# Fitting a helical minibinder to a CBS domain-containing protein

A lone tryptophan sat among the mostly hydrophobic helical residues of the binding site on the target, a CBS domain-containing protein from the TACK group. The structures and binding outcomes described here all came from computational prediction, and none was measured.

Target sequence: MALIPESEDELEDLKIRVSEVMTPNLISVEPSVSVADVAETMDRHGIGSVLVRKDEKIIGIITERDIIKRCVAKIRDRLPREVKAEEIMTRDLITISGDSDIFEAAKMMSEYDIRRLIVVNSSGKPIGIISMKDILREAPHIWFILSERLRMAKSPRGALSLI

Starting binder sequence: SFVAEILELLVILLKFFYNFLDEDPDDDEALRRAESLLENGEFDEDSEENDELDEELLEKAMSKFKEAMEVINNSQ

Co-folded model of the target and the binder:
Amino acid sequence: MALIPESEDELEDLKIRVSEVMTPNLISVEPSVSVADVAETMDRHGIGSVLVRKDEKIIGIITERDIIKRCVAKIRDRLPREVKAEEIMTRDLITISGDSDIFEAAKMMSEYDIRRLIVVNSSGKPIGIISMKDILREAPHIWFILSERLRMAKSPRGALSLI
Amino acid sequence: SFVAEILELLVILLKFFYNFLDEDPDDDEALRRAESLLENGEFDEDSEENDELDEELLEKAMSKFKEAMEVINNSQ
């Protein structure tokens, strides 16, 4: 009865990969479309962010918050249909591997003060977006993992004290 | 160590919830203590003070998780 494997192998068995919880479809717009078109795309697909793609490369991301802060609140001499997506997009994309643990995604979101990460495969190709809501949807599973590990760590001899 | 990894995961999760709720994690003294222990490498698996810290952070994370779910449910 080796119920106290305190190794990375046991943690690996409880891993939830980013690719398993992410939104796998990448909705994107050209840099020259209007912010009004960006908002319509968000509404039509029921999403809070879109990517900006130029020549098959992702060059930015726009969130609903960006539209409010950078267009509506800040640009007072033009209508949203007159402002280009590239004028308000965030260019500094933060990525995470689809094979990463969702704890690493949560850590990065907190460290960078961001709500979304671009998910990439082993060759660096974008394959999806993971959001804070995606991680929260998995929180009951994460909670079970943490509770089990805490219970095992506090047992005098791991899990033997419960048997 | 295994116990140190659990504390680190609790810190990560609690900071994630604070970020989601737009709350300042620096106001949480237990969280600051946990970060200090992890940074300085002074974690003692047999310390009852560390056991109490783990339990305190777990309870806080559970409370913040419930708050986060209320936000999600009310936004639908």
């Amino acid at each position: 009865m080796a119920l106290i494997p305190e190794s990375e192998d046991e943690l690996e068995d409880l891993k939830i990969r980013v690719s398993e919880v992410m939104t796998p479809n990448l909705i994107s717009v050209e840099p020259s479309v209007s912010v009004a078109d960006v908002a319509e795309t968000m509404d039509r697909h029921g999403i809070g962010s879109v990517l900006v793609r130029k020549d098959e490369k992702i060059i930015g991301i726009i969130t609903e918050r960006d539209i409010i802060k950078r267009c509506v609140a800040k640009i007072r001499d033009r209508l949203p249909r007159e402002v280009k997506a590239e004028e308000i997009m965030t260019r500094d994309l933060i990525t995470i591997s689809g094979d990463s643990d969702i704890f690493e995604a949560a850590k990065m979101m907190s460290e960078y003060d961001i709500r979304r990460l671009i998910v990439v495969n082993s060759s660096g190709k974008p394959i999806g977006i993971i959001s804070m809501k995606d991680i929260l949807r998995e929180a009951p599973h994460i909670w079970f993992i943490l509770s089990e590990r805490l219970r095992m760590a506090k047992s005098p001899r791991g899990a033997l004290s419960l048997i | 160590s295994f116990v140190a990894e659990i504390l680190e995961l609790l810190v990560i999760l609690l900071k994630f919830f604070y970020n989601f709720l737009d709350e300042d994690p620096d106001d949480d003294e237990a969280l600051r203590r946990a970060e200090s222990l992890l940074e300085n490498g002074e974690f003692d698996e047999d310390s009852e003070e560390n056991d109490e810290l783990d339990e305190e952070l777990l309870e806080k994370a559970m409370s913040k998780f419930k708050e986060a779910m209320e936000v999600i449910n009310n936004s639908q």

The 76-residue binder laid its first helix across the site, from target A153 past F103 to M132. Its third helix ran alongside, covering target L150 and the tryptophan, W143.

## The middle of helix 1

The first variant, F16W, was predicted to weaken binding. Binder F16 had nestled among target A106, M132, I135 and L136, with a backbone hydrogen bond to S110. With tryptophan the binder could not be placed reliably, so crowding by the larger ring was only a plausible explanation.

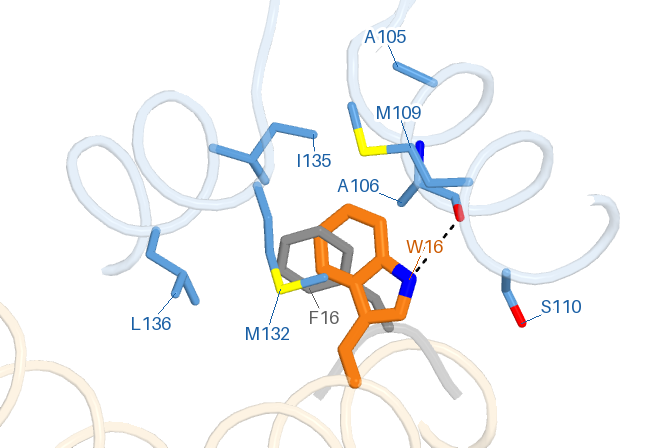
F16W, with the old side chain in gray, the new one in orange, and target residues including A106, M132 and I135 in blue. Dashes in these pictures mark polar contacts in a single prediction; only those that persist from model to model count as bonds in the text.

With I12L, the modelled interaction also got weaker than in the starting design. Binder I12 had rested against target F103, A106 and K107, whereas the variant had no dependable binding geometry. Leucine matches isoleucine in size and is similarly hydrophobic, so the position of the branch probably mattered.

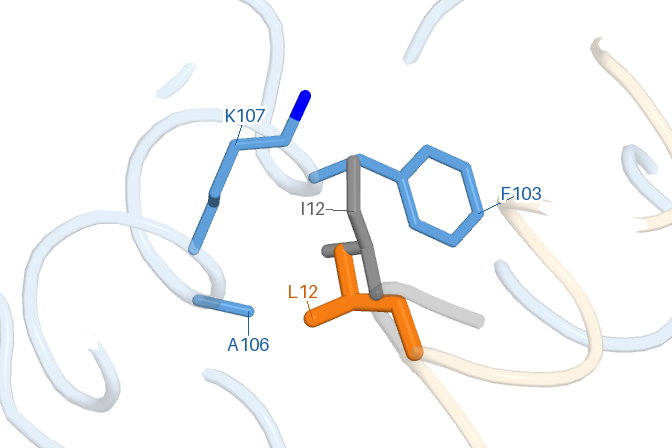
I12L beside target F103, A106 and K107.

F17W likewise lowered predicted binding. Binder F17 had leaned on target L136, and the variant's placement was uncertain. An indole may have been too bulky there, and the starting design remained the best so far.

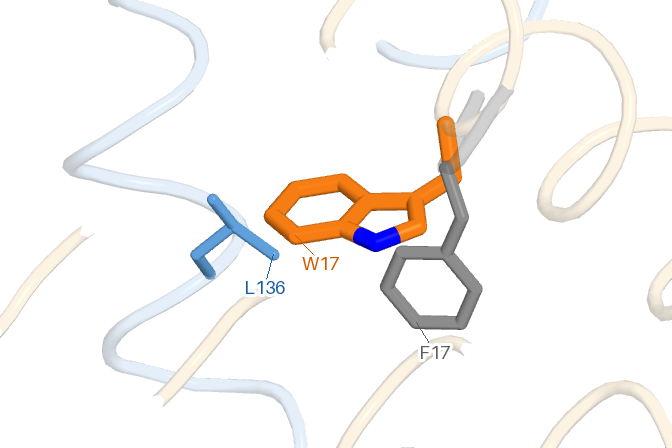
F17W near target L136, with the variant laid onto the earlier design's pose.

## Around target L150 and A153

D54G, in helix 3, made the modelled interaction much stronger. Binder D54 had lain against target L150, while glycine made no persistent target contact. Glycine usually destabilizes a helix, but removing a charged carboxylate from beside a hydrophobic side chain may have outweighed that cost. The substitution was carried forward.

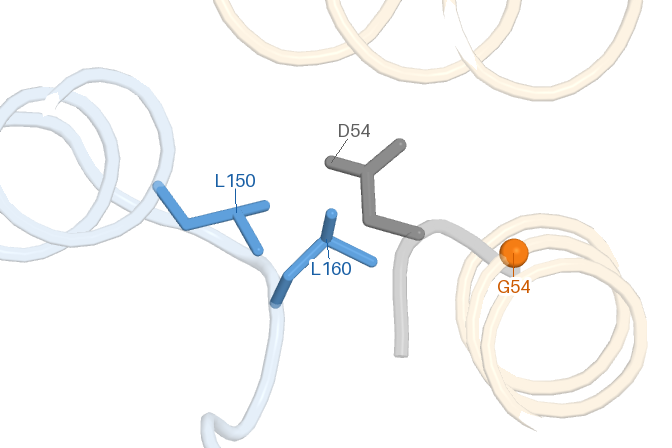
D54G with target L150 and L160.

On that background, F2W and L9Y together were predicted to weaken binding greatly. Binder position 2 traded target M152 and A153 for I4, while Y9 kept the leucine's partners, target F103 and L146. Elsewhere, binder E55 gained a salt bridge to target K154, and binder F65 lost target W143. Neither substitution could be blamed alone.

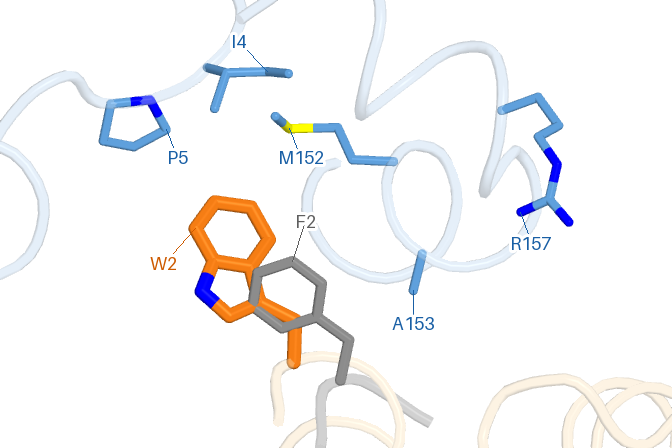
F2W with target I4, M152 and A153.

## Helix 3 over target W143 and L136

M62N left predicted binding about the same and was not kept. Binder M62 had touched target W143 and I163, and the shorter, polar asparagine still reached W143. Methionine's extra length apparently contributed little.

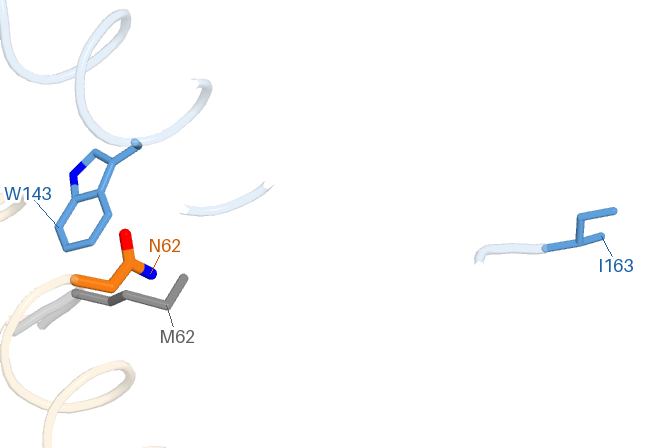
M62N beside target W143 and I163.

F65Y was predicted to be harmless, though it offered no gain and was set aside. Either ring on the binder met target A139 and W143, suggesting that there was room for a hydroxyl while the aromatic face did the same job.

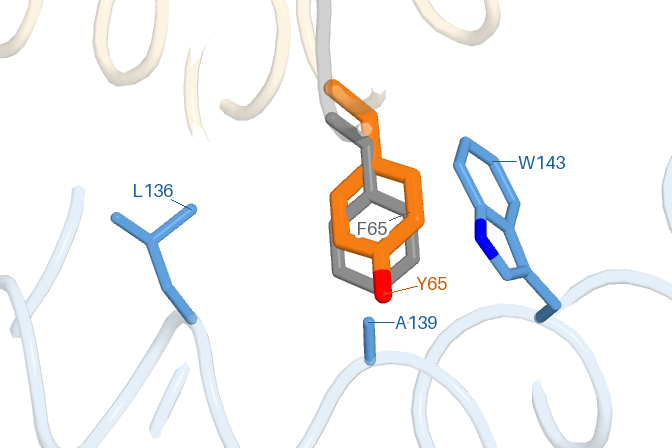
F65Y with target L136, A139 and W143.

With M69V, predicted binding was far weaker. Binder M69 had only grazed target L136, and valine held no lasting contact, a difference too small to explain the result. Valine's poor helix propensity or altered packing within the binder might have contributed.

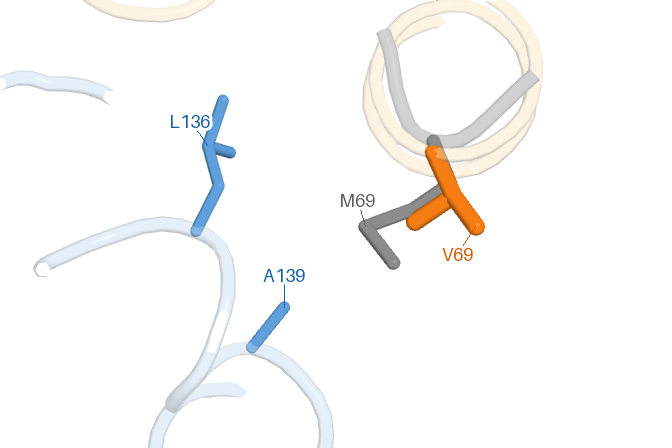
M69V near target L136 and A139.

## Helix 3 from target K154 to A139

D51F was predicted to strengthen binding. In the best design so far, binder D51 had no stable partner on the target, whereas phenylalanine reached L150 and K154. The ring probably suited the leucine and the aliphatic stem of the lysine. Among other shifts, binder L10 picked up target L146, and binder L58 gained a backbone hydrogen bond to target W143. D51F joined D54G in all later variants.

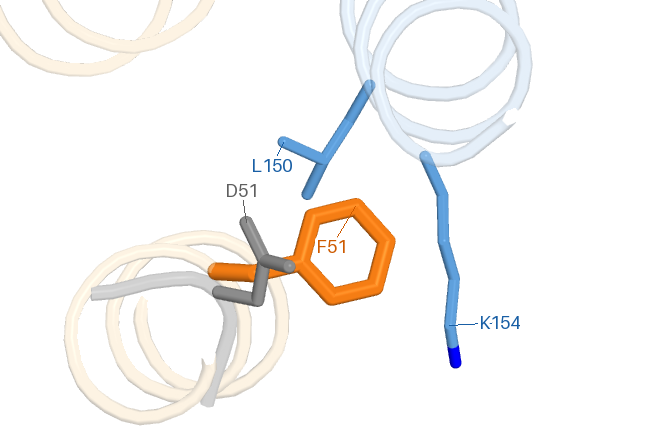
D51F beside target L150 and K154, with the old binder laid onto the new pose.

F65Q weakened the modelled interaction. Binder F65 had covered target A139 and P140, while glutamine touched A139 and hydrogen-bonded to W143. Meanwhile, binder F51 lost target L150 and binder L58 lost its backbone hydrogen bond. Since tyrosine had been tolerated, an aromatic surface seemed more useful here than a new polar bond.

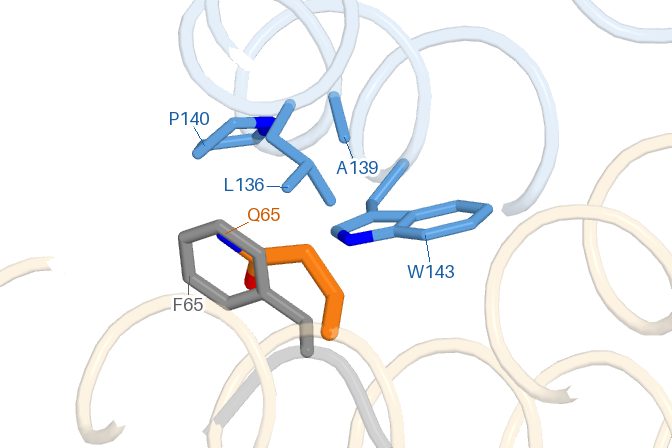
F65Q with target A139, P140 and W143.

## Helix 1 around target S110 and M132

Predicted binding fell with N19I. Binder N19 had hydrogen-bonded to the backbone of target M109 while touching S110 and M132. Isoleucine kept the latter two contacts and gained a backbone hydrogen bond to target R115, but its side chain could not replace the amide's bond. That loss was a likely cause, although binder F51 also slipped off target L150.

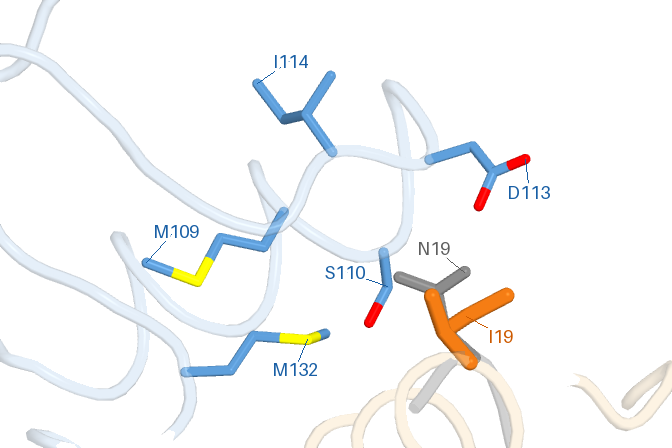
N19I among target M109, S110 and M132.

Combining I12L with F16D made the modelled interaction far weaker. Binder I12 and F16 had together covered the stretch from target F103 and A106 to I135 and L136, and no trustworthy arrangement emerged without them. Burying an aspartate there would be expected to be costly, but I12L had already been unfavorable alone, so the blame could not be apportioned.

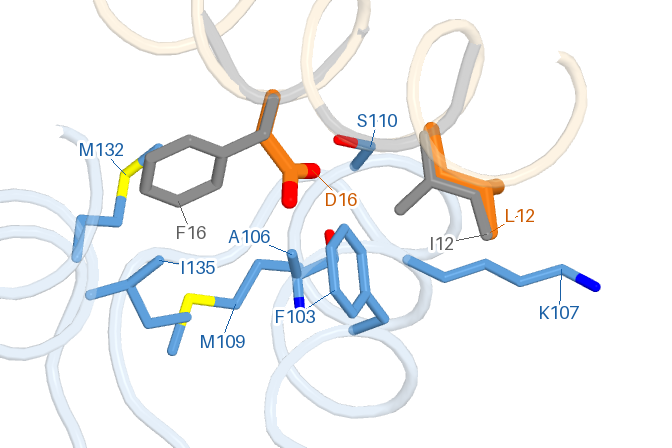
F16D and I12L near target F103, A106 and M132, with the variant laid onto the earlier design's pose.

F16R alone was predicted to be very harmful. Where binder F16 had been seated among target A106, M132, I135 and L136, the arginine variant could not be positioned with confidence. Its charged tip was presumably a poor match for those nonpolar neighbors.

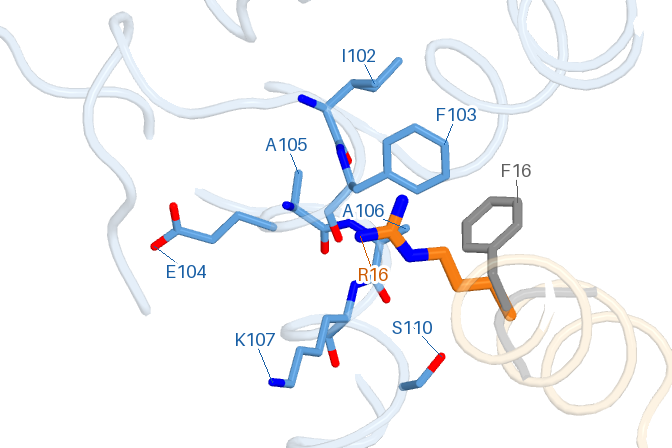
F16R near target F103, A106 and S110, with the variant laid onto the earlier design's pose.

## Along helix 1, beside target F103 and A106

L9W sharply weakened predicted binding. Tryptophan touched target F103 and L146, as binder L9 had, but in helix 3 both F51 and L58 lost target L150, and L58 also lost target L146. The bulky ring may have levered the neighboring binder helix away.

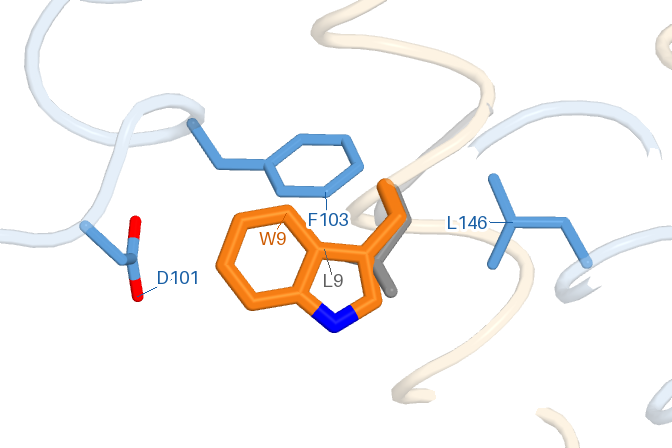
L9W with target D101, F103 and L146.

E5P left the modelled interaction essentially unchanged and was not retained. Both glutamate and proline merely brushed target L11. Proline usually disrupts a helix, but it may have been tolerated this close to the binder's N terminus.

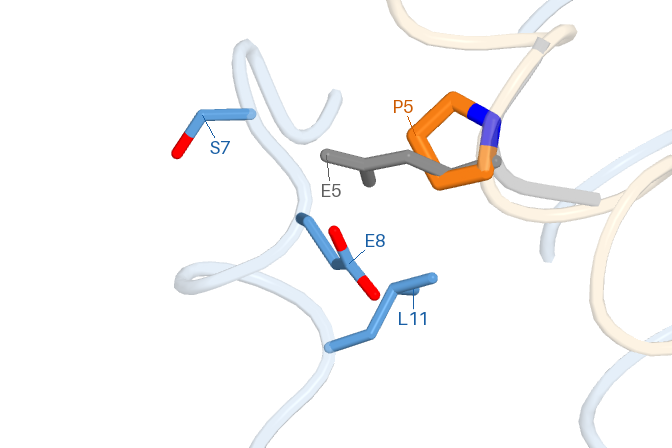
E5P near target S7, E8 and L11.

With E5Y and F16I together, predicted binding was much weaker. The complex was too uncertain for new contacts to be read. Binder E5 had been peripheral and F16 surrounded by hydrophobic target residues, which made F16I the likelier cause, though this variant did not isolate it.

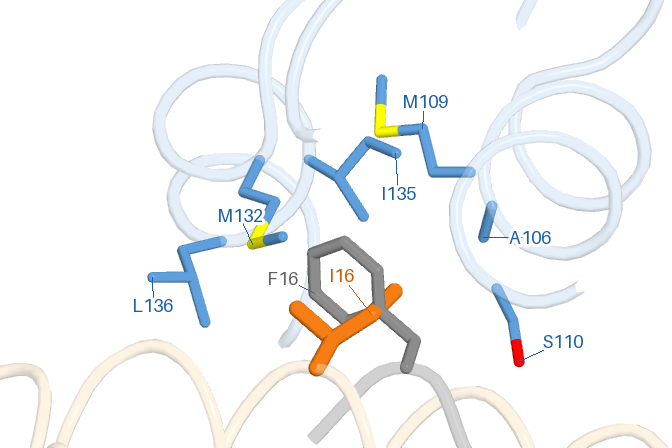
F16I among target A106, M132, I135 and L136.

F16V by itself was also predicted to weaken binding greatly, and again no reliable placement emerged. Valine is hydrophobic, but it was probably too short to span target A106, M132, I135 and L136 as the binder's phenyl ring had. Taken with tryptophan and arginine, this suggested that both shape and nonpolar character mattered.

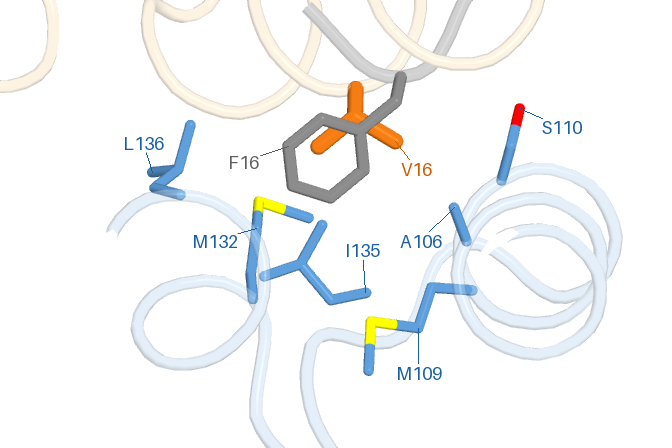
F16V with target A106, M132, I135 and L136.

The pair F2A and L9K strengthened the modelled interaction and was kept. By then binder F2 only skimmed target A153 and R157, and alanine made no sustained contact. Binder K9 retained target F103 and L146 and added L14. Lysine's slender, flexible chain may have fitted where a large ring did not, leaving its charge toward solvent, but neither substitution was tested alone.

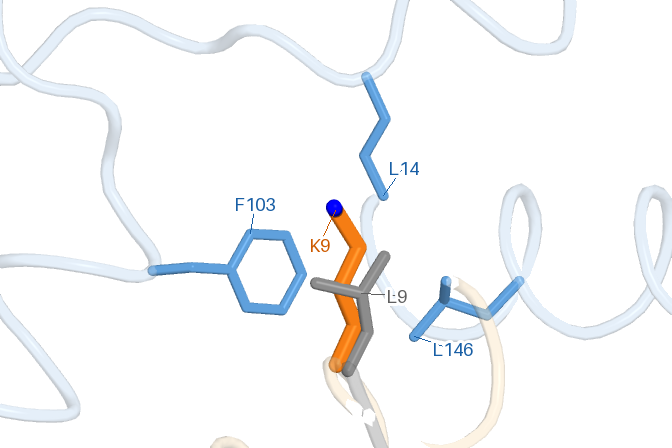
L9K beside target L14, F103 and L146.

## The interface as a whole

That last variant was the best overall. It carried F2A, L9K, D51F and D54G, formed a confidently modelled interface, and was predicted to bind far more strongly than the starting design.

Final binder sequence: SAVAEILEKLVILLKFFYNFLDEDPDDDEALRRAESLLENGEFDEDSEENFELGEELLEKAMSKFKEAMEVINNSQ

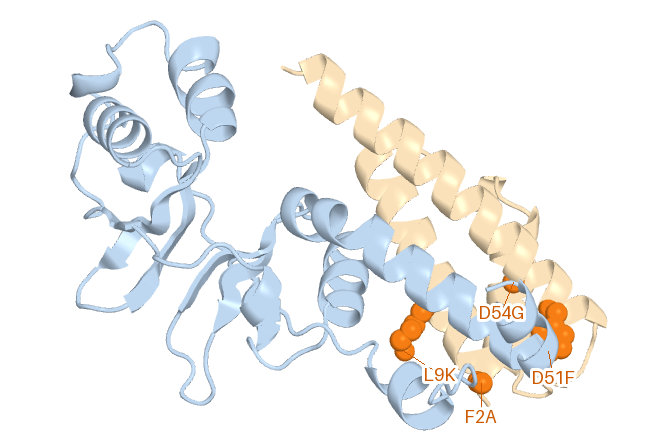
The whole final complex, with the target in pale blue, the binder in pale orange, and side chains that differ from the start as orange spheres.

On binder helix 1, the predictions favored a closely fitted hydrophobic center: phenylalanine at 16 among target A106, M132, I135 and L136, isoleucine at 12 against target F103, and phenylalanine at 17 against target L136. They preferred asparagine at binder position 19, bonded to the target backbone, and a nonaromatic chain at 9, either leucine or lysine accompanied by alanine at 2.

On binder helix 3, they favored phenylalanine at 51 and glycine at 54 near target L150, an aromatic ring at 65 over target A139, and methionine over valine at 69. Binder L58 lay along target W143, L146 and L150 but was never varied, while binder positions 5 and 62 each tolerated a change. The predictions argued against aspartates near target L150, tryptophan at binder positions 9, 16 or 17, and charged or small branched side chains at 16.